# Nanobody mutations against a DUF465 domain-containing protein

The target was a DUF465 domain-containing protein from Pseudomonadota.

Target sequence: MFADKEELIRQELYELQMEHQALDAMIHRMAGEATVDQLQIRRLKKTKLRLKDRIEHLRSELIPDLDA

Starting nanobody, numbered sequentially along the chain: QVQLVESGGGLVQAGGSLRLSCAASESILSRYNMGWFRQAPGPEREFVATIFRLTGVTYYRNSVKGRFTISRDNAKNTVYLQMNNMKPEDTAVYYCAAKRAGFSESASEYDYWGQGTQVTVSS

The two are predicted to dock like this:
């Protein structure tokens, strides 16, 4: 019970990291295609950046800054 | 036991539309990326579309891009494939599939599969 919030955050971090890796793989797949949709790649890169921001935010909730 | 059940297949004229449904358990939709594959006469299931669980990002096979739309409705525990402007080459058995995290166009990477639903496009 007491570890529920921390465990839920760690589970969400894992899933966000996996989806970030999936987006990265998909972007590389699209960049290798004969006809490259540059607008879609740009949108996916923005989504990947938003995922990284969420990952960093959740990490800060698990481990306060070292000065804490 | 995890089950995926497709429905909505049938016969449609070229240029027509059809919507497939995939009923999935809440435990699948809460943890898995969902996708659609299809198998025409021949040995391989070919990737059609996927939707990511967390971001809702979608990705499509090039030959269906702009004609097909994958979506999910978590309240109904259902994934859809809306198929518009259908062509005879879209004729196949369509399968709903689930992958635990990540991206792949390879059928061997997907953990759970439905039984399939036949879609036939006549000219």
């Amino acid at each position: 019970m007491f570890a529920d919030k921390e465990e839920l955050i760690r589970q969400e971090l894992y899933e966000l990291q996996m989806e970030h890796q999936a987006l990265d793989a998909m972007i590389h797949r699209m960049a290798g295609e004969a006809t490259v949709d540059q607008l879609q790649i740009r949108r996916l890169k923005k989504t990947k950046l938003r995922l990284k921001d969420r990952i960093e935010h959740l990490r800060s909730e698990l481990i306060p800054d070292l000065d804490a | 036991q995890v089950q995926l059940v497709e429905s909505g297949g049938g016969l449609v004229q070229a240029g027509g539309s059809l919507r497939l449904s995939c009923a999935a358990s809440e435990s699948i939709l809460s943890r898995y990326n969902m996708g659609w594959f299809r198998q025409a006469p021949g040995p391989e299931r070919e990737f059609v579309a996927t939707i990511f669980r967390l971001t809702g990002v979608t990705y499509y096979r090039n030959s269906v891009k702009g004609r097909f739309t994958i979506s999910r409705d978590n309240a109904k525990n259902t994934v859809y494939l809306q198929m518009n402007n259908m062509k005879p080459e879209d004729t196949a058995v369509y399968y709903c599939a689930a992958k635990r995290a990540g991206f792949s166009e390879s059928a061997s990477e997907y953990d759970y599969w439905g039984q399939g639903t036949q879609v036939t496009v006549s000219s």

All structures and outcomes below were computed rather than measured, and remain plausible but untested predictions.

## 1. Thr58→Val

The binder's Thr58, in CDR2, only grazed target Gln40. Replacing it with valine left predicted affinity about the same, and the parent sequence was kept. Val58 made the same marginal contact, suggesting that the threonine hydroxyl contributed little.

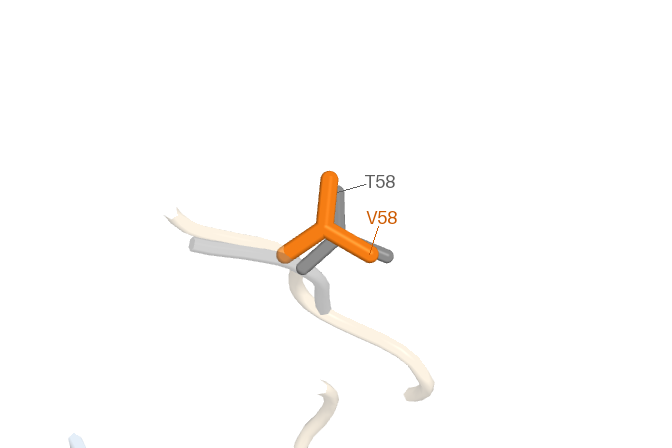
Thr58→Val, with no target residue near enough to draw; close-ups show the old side chain in gray, the new one in orange and target residues in blue. Only one of the repeated predictions is pictured each time, with dashes for its possible hydrogen bonds; a bond that most other predictions lack is treated as absent in the text.

## 2. Thr55→Lys, Val57→Asn and Arg100→Tyr

In CDR2, Thr55 hydrogen-bonded to target Glu19 and lay against Thr47 and Leu51, while Val57 contacted target Leu23, Met26 and Leu44. Arg100, in CDR3, formed a salt bridge with target Glu15. Predicted affinity fell sharply, and the variant was discarded. It could not be placed reliably on the target. Lost polar bonds and an amide facing a hydrophobic patch were plausible causes, but could not be separated.

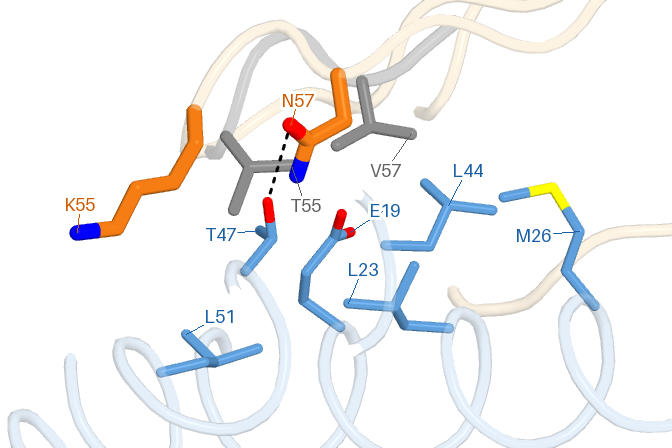
Val57→Asn and Thr55→Lys with target Glu19, Leu23, Met26, Leu44, Thr47 and Leu51.

## 3. Leu29→Phe, Leu54→Ile and Gly102→Gln

Leu29, in CDR1, had no lasting target contact. Leu54, in CDR2, rested against target Glu15, Leu16 and Glu19, with a backbone hydrogen bond to the last. Gly102, in CDR3, brushed target Met18 and Ala22. The variant was expected to be a stronger binder and became the parent sequence.

Ile54 preserved the leucine's contacts, Phe29 stayed off the interface and Gln102 only skimmed target Ala22. The binder's Arg31 gained a salt bridge to target Glu15, which may have helped, although no single mutation could be credited.

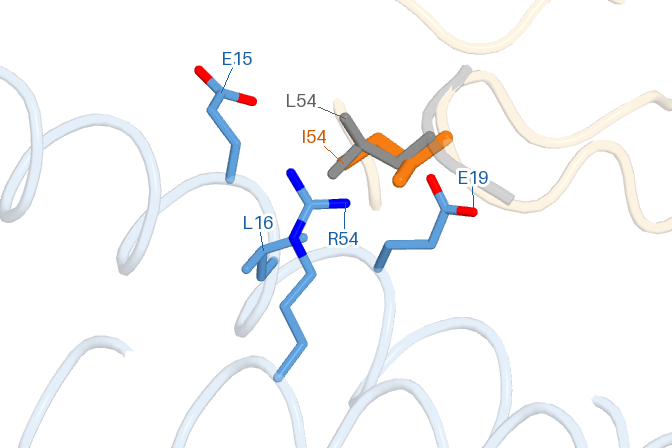
Leu54→Ile with target Glu15, Leu16, Glu19 and Arg54.

## 4. Asn33→Tyr and Tyr59→Asn

Asn33, in CDR1, lightly contacted target Glu19. Tyr59, in CDR2, covered target Met26 and Met30 and hydrogen-bonded to Glu33. The pair was predicted to destabilize the complex and was dropped.

Tyr33 lay against target Glu19 and hydrogen-bonded to its backbone, but Asn59 retained only Met26, and the binder's Arg31 lost its salt bridge. Asparagine was probably too short to span the surface that Tyr59 had covered.

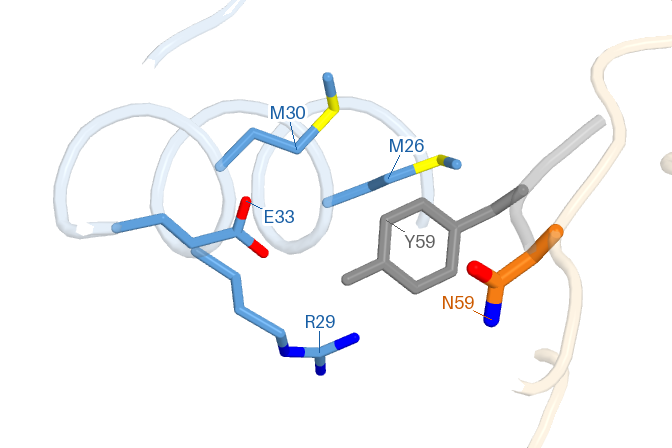
Tyr59→Asn with target Met26, Arg29, Met30 and Glu33.

## 5. Thr58→Val

In the current parent sequence, Thr58 grazed target Met26 and Gln40. Valine again made no appreciable difference to predicted affinity and was not adopted. It retained only a faint contact with target Met26, consistent with a peripheral position.

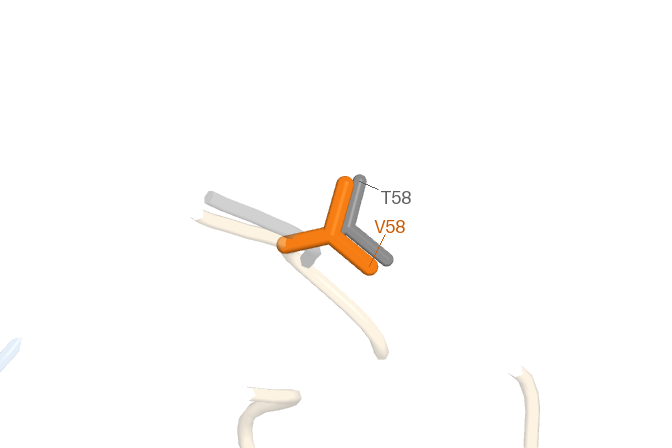
Thr58→Val, with no target residue close enough to show.

## 6. Thr58→Val and Lys99→Ala

The same mutation of the peripheral Thr58 was combined with replacement of Lys99, a CDR3 residue without a persistent target contact. Predicted affinity rose, and both mutations were carried forward.

Val58 behaved as before and Ala99 stayed clear of the target, but the binder's Phe103 gained contact with target Ala25. Because Thr58→Val alone had been neutral, Lys99→Ala was the likely contributor, perhaps by letting CDR3 settle differently.

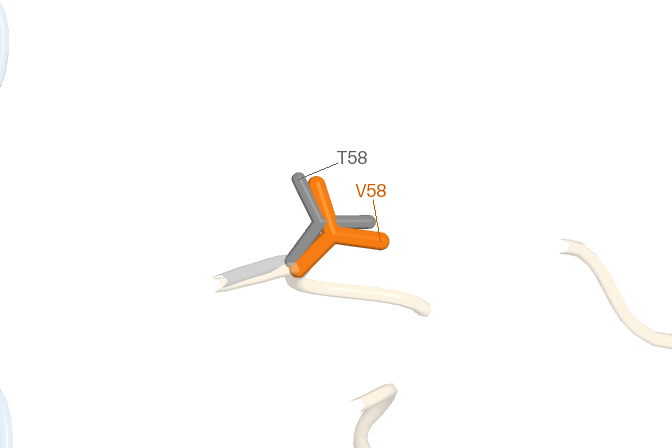
Thr58→Val, with no target residue within drawing distance.

## 7. Thr55→Ser and Phe103→Met

Thr55 bridged target Glu19, Thr47 and Leu51, while Phe103, in CDR3, lay across target Ala22, Ala25, Met26 and Arg29. This variant was expected to be a much weaker binder and was rejected.

Ser55 kept the hydrogen bonds to target Glu19, but its close packing shrank to Leu51. Met103 reached only target Met26. Elsewhere, the binder's Phe52 lost target Met26, and Tyr59 lost its bond to target Glu33. Removing a methyl group and a broad ring probably loosened the fit.

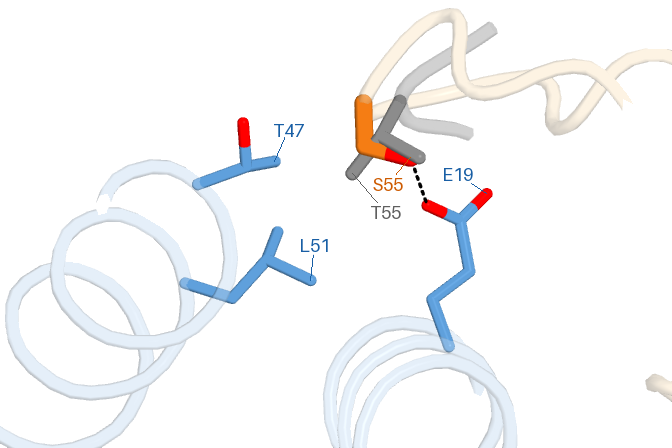
Thr55→Ser with target Glu19, Thr47 and Leu51.

## 8. Phe52→Tyr, Thr55→Ala and Glu105→Phe

Phe52, in CDR2, sat against target Glu19, Ala22, Leu23 and Met26, near the bonds from Thr55 to Glu19. Glu105, in CDR3, formed a salt bridge with target Arg29. The mutations were predicted to destabilize the complex severely, so the parent sequence stood. No dependable binding mode emerged. Losing both the threonine hydroxyl and the glutamate charge may have removed important anchors.

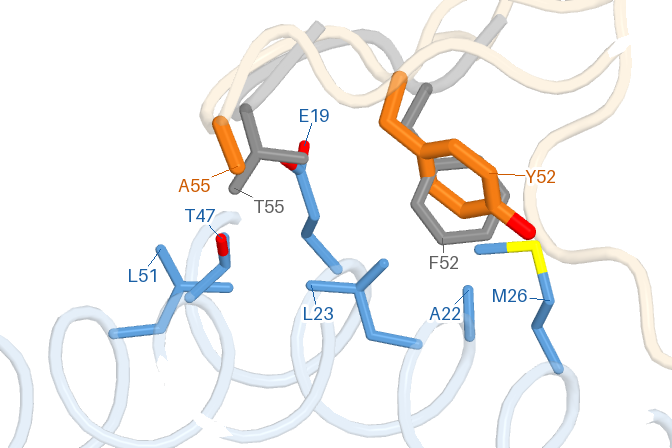
Phe52→Tyr and Thr55→Ala with target Glu19, Ala22, Leu23, Met26, Thr47 and Leu51.

## 9. Phe52→Val and Thr55→Asn

Phe52 and Thr55 both contacted target Glu19, as well as neighboring hydrophobic residues. Predicted affinity fell steeply, and neither mutation was kept. The binder's position was again uncertain. Valine may have underfilled the space at 52, while asparagine lacked the methyl group and compact shape of threonine.

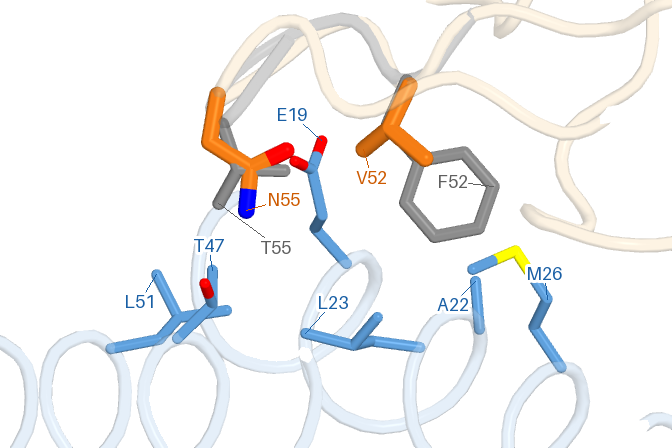
Thr55→Asn and Phe52→Val, overlaid on the earlier design's pose, with target Glu19, Ala22, Leu23, Met26, Thr47 and Leu51.

## 10. Phe52→Met

Phe52, whose ring met target Glu19, Ala22, Leu23 and Met26, was replaced on its own. Methionine was predicted to stabilize the complex and entered the parent sequence. Met52 retained only target Glu19 and Met26, so the contacts did not explain the gain. A flexible hydrophobic chain may have fitted with less strain than the ring.

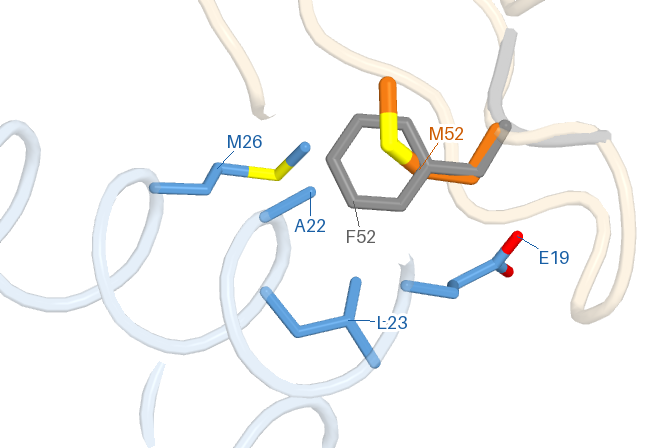
Phe52→Met with target Glu19, Ala22, Leu23 and Met26.

## 11. Gly56→Asn, Arg100→Phe and Phe103→Leu

Gly56, in CDR2, brushed target Glu19. Arg100 paired with target Glu15 and leaned on Met18, and Phe103 covered the target helix from Ala22 to Arg29. A far weaker binder was expected, and the variant was set aside.

Asn56 made no consistent contact, Phe100 met target Tyr14 instead of the arginine's partners, and Leu103 held only target Met26. The binder's Met52 shifted from target Met26 to Leu23, and Tyr59 lost its bond to target Glu33. The missing salt bridge and reduced coverage at 103 probably both contributed.

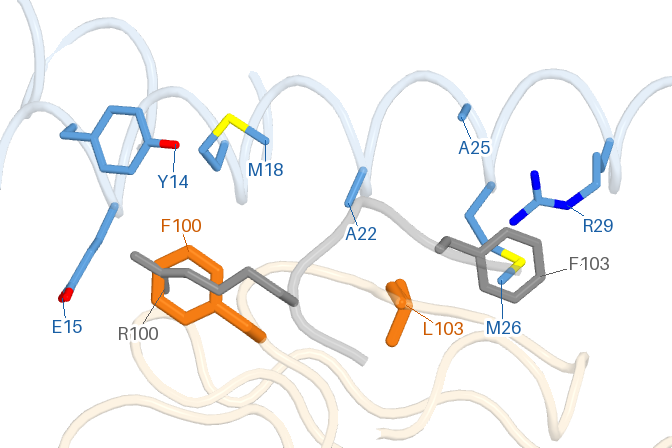
Phe103→Leu and Arg100→Phe with target Tyr14, Glu15, Met18, Ala22, Ala25, Met26 and Arg29.

## 12. Met52→Asn, Arg100→Trp and Glu105→Tyr

Met52 contacted target Glu19 and Met26, while Arg100 and Glu105 formed salt bridges with target Glu15 and Arg29, respectively. Predicted affinity fell markedly, leaving the parent sequence unchanged. The model found no convincing arrangement of the complex. Neither aromatic residue could supply the missing charge, and asparagine was probably a poor partner for target Met26.

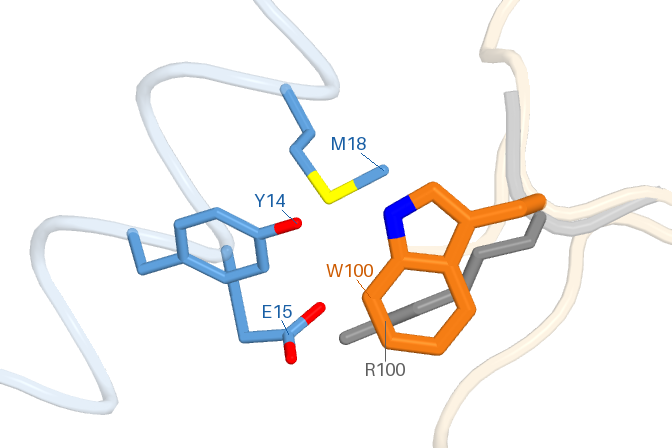
Arg100→Trp, superimposed on the earlier design's pose, with target Tyr14, Glu15 and Met18.

## 13. Asn33→Asp

The binder's Asn33 sat at the edge of target Glu19. With aspartate there, the nanobody was expected to be a weaker binder, and asparagine was retained. Asp33 placed a negative charge close to that glutamate. The resulting repulsion probably outweighed new contacts from the binder's Met52 to target Ala22 and Leu23.

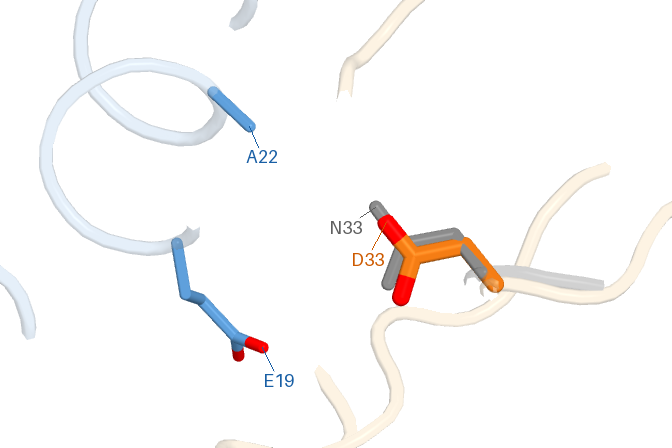
Asn33→Asp with target Glu19 and Ala22.

## 14. Val57→Phe

Val57 occupied the hydrophobic patch formed by target Leu23, Met26 and Leu44. Predicted affinity was essentially unchanged by phenylalanine, so valine stayed. The ring kept target Met26 and Leu44 and reached Gln40, Arg43 and Thr47, while contact with Leu23 passed to the binder's Met52. The site appeared to tolerate extra bulk without rewarding it.

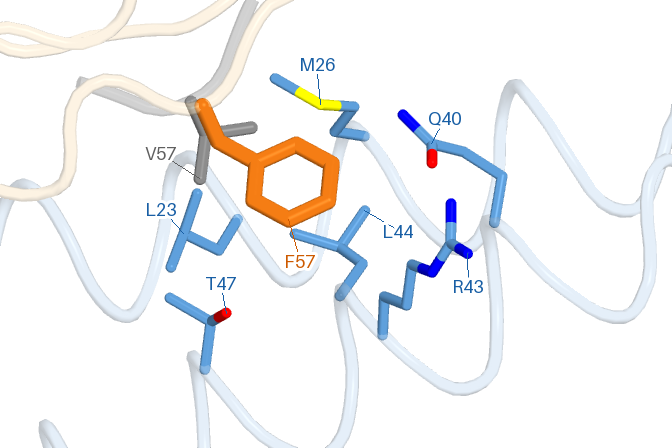
Val57→Phe with target Leu23, Met26, Gln40, Arg43, Leu44 and Thr47.

## 15. Gln102→Gly

Gln102, which only skimmed target Ala22, was returned to glycine. The reversion was predicted neither to stabilize nor to destabilize the complex appreciably, and glutamine remained. Gly102 made the same slight contact, suggesting that the gain in trial 3 owed more to the other mutations.

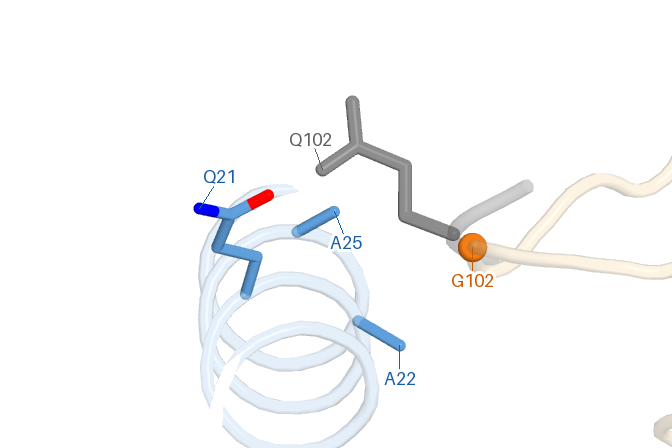
Gln102→Gly with target Gln21, Ala22 and Ala25.

## 16. Met52→Arg and Phe103→Met

Met52 lay between target Glu19 and Met26, and Phe103 spanned target Ala22, Ala25, Met26 and Arg29. Predicted affinity fell, and the pair was not carried forward.

Arg52 formed a salt bridge with target Glu19 but left Met26, and Met103 lost both target alanines. The binder's Ile54 and Thr55 lost their backbone hydrogen bonds to target Glu19, and Glu105 no longer nestled against target Arg29. The new charge pair may have competed with the loop's existing hold on Glu19.

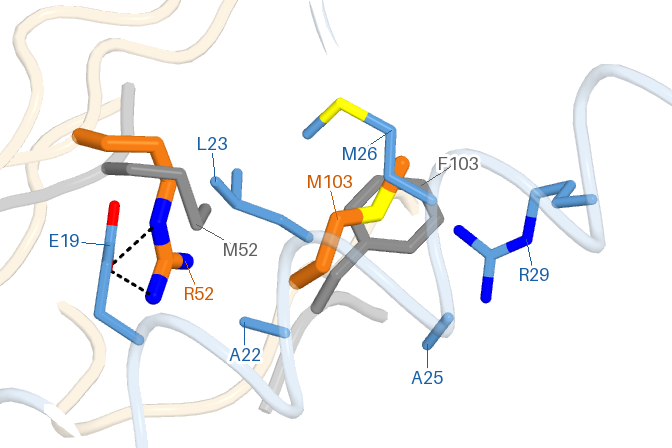
Phe103→Met and Met52→Arg with target Glu19, Ala22, Leu23, Ala25, Met26 and Arg29.

## 17. Glu105→His

The binder's Glu105 lay alongside target Arg29 and paired with its charge. This single mutation was predicted to destabilize the complex greatly and was rejected. His105 made no sustained target contact, although the binder's Met52 gained target Ala22. Loss of the salt bridge was the likeliest cause, since histidine offers no negative charge.

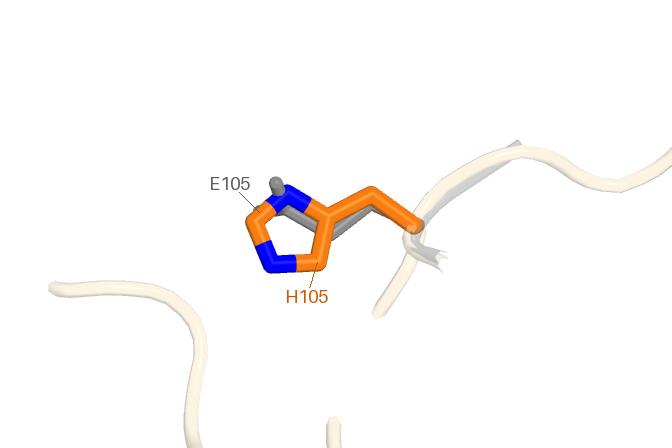
Glu105→His, with the old binder overlaid on the new pose and no target residue near enough to draw.

## Final design and target preferences

The best design came from trial 10 and carried Leu29→Phe, Phe52→Met, Leu54→Ile, Thr58→Val, Lys99→Ala and Gly102→Gln. It was expected to be a much stronger binder than the starting nanobody, and its interface was modelled with confidence.

Final sequence: QVQLVESGGGLVQAGGSLRLSCAASESIFSRYNMGWFRQAPGPEREFVATIMRITGVVYYRNSVKGRFTISRDNAKNTVYLQMNNMKPEDTAVYYCAAARAQFSESASEYDYWGQGTQVTVSS

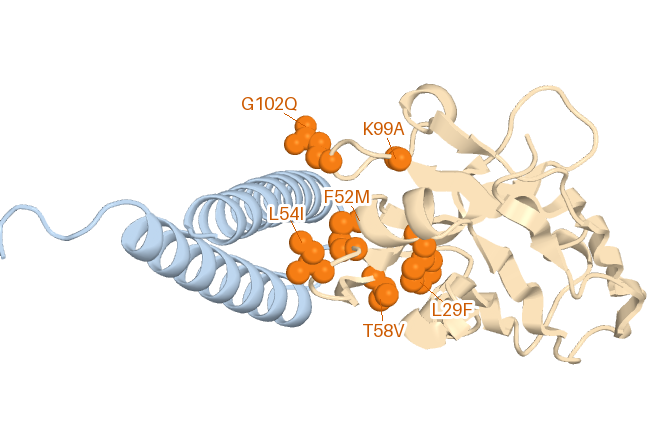
The final complex, with the target in pale blue, the binder in pale orange and side chains that differ from the start as orange spheres.

The predictions favored a binder that combined hydrophobic coverage of the target's helices with matched charges. Target Glu15 was met by the binder's Arg53 and Arg100, and target Arg29 by an acidic residue at 105. Target Glu19 accepted backbone hydrogen bonds from binder positions 53 to 55. Threonine appeared to suit 55, offering both a hydroxyl and packing against target Thr47 and Leu51.

Around target Met26, the predictions favored flexible methionine at binder position 52, a hydrophobic residue at 57, tyrosine at 59 and phenylalanine at 103. The binder's side chains at 58 and 102 mattered little.

The clearest changes to avoid were a negative charge at binder position 33, beside target Glu19, and loss of the acid at 105. Replacing Thr55, Tyr59, Arg100 or Phe103 also always accompanied lower predicted affinity, although these were changed only alongside other residues.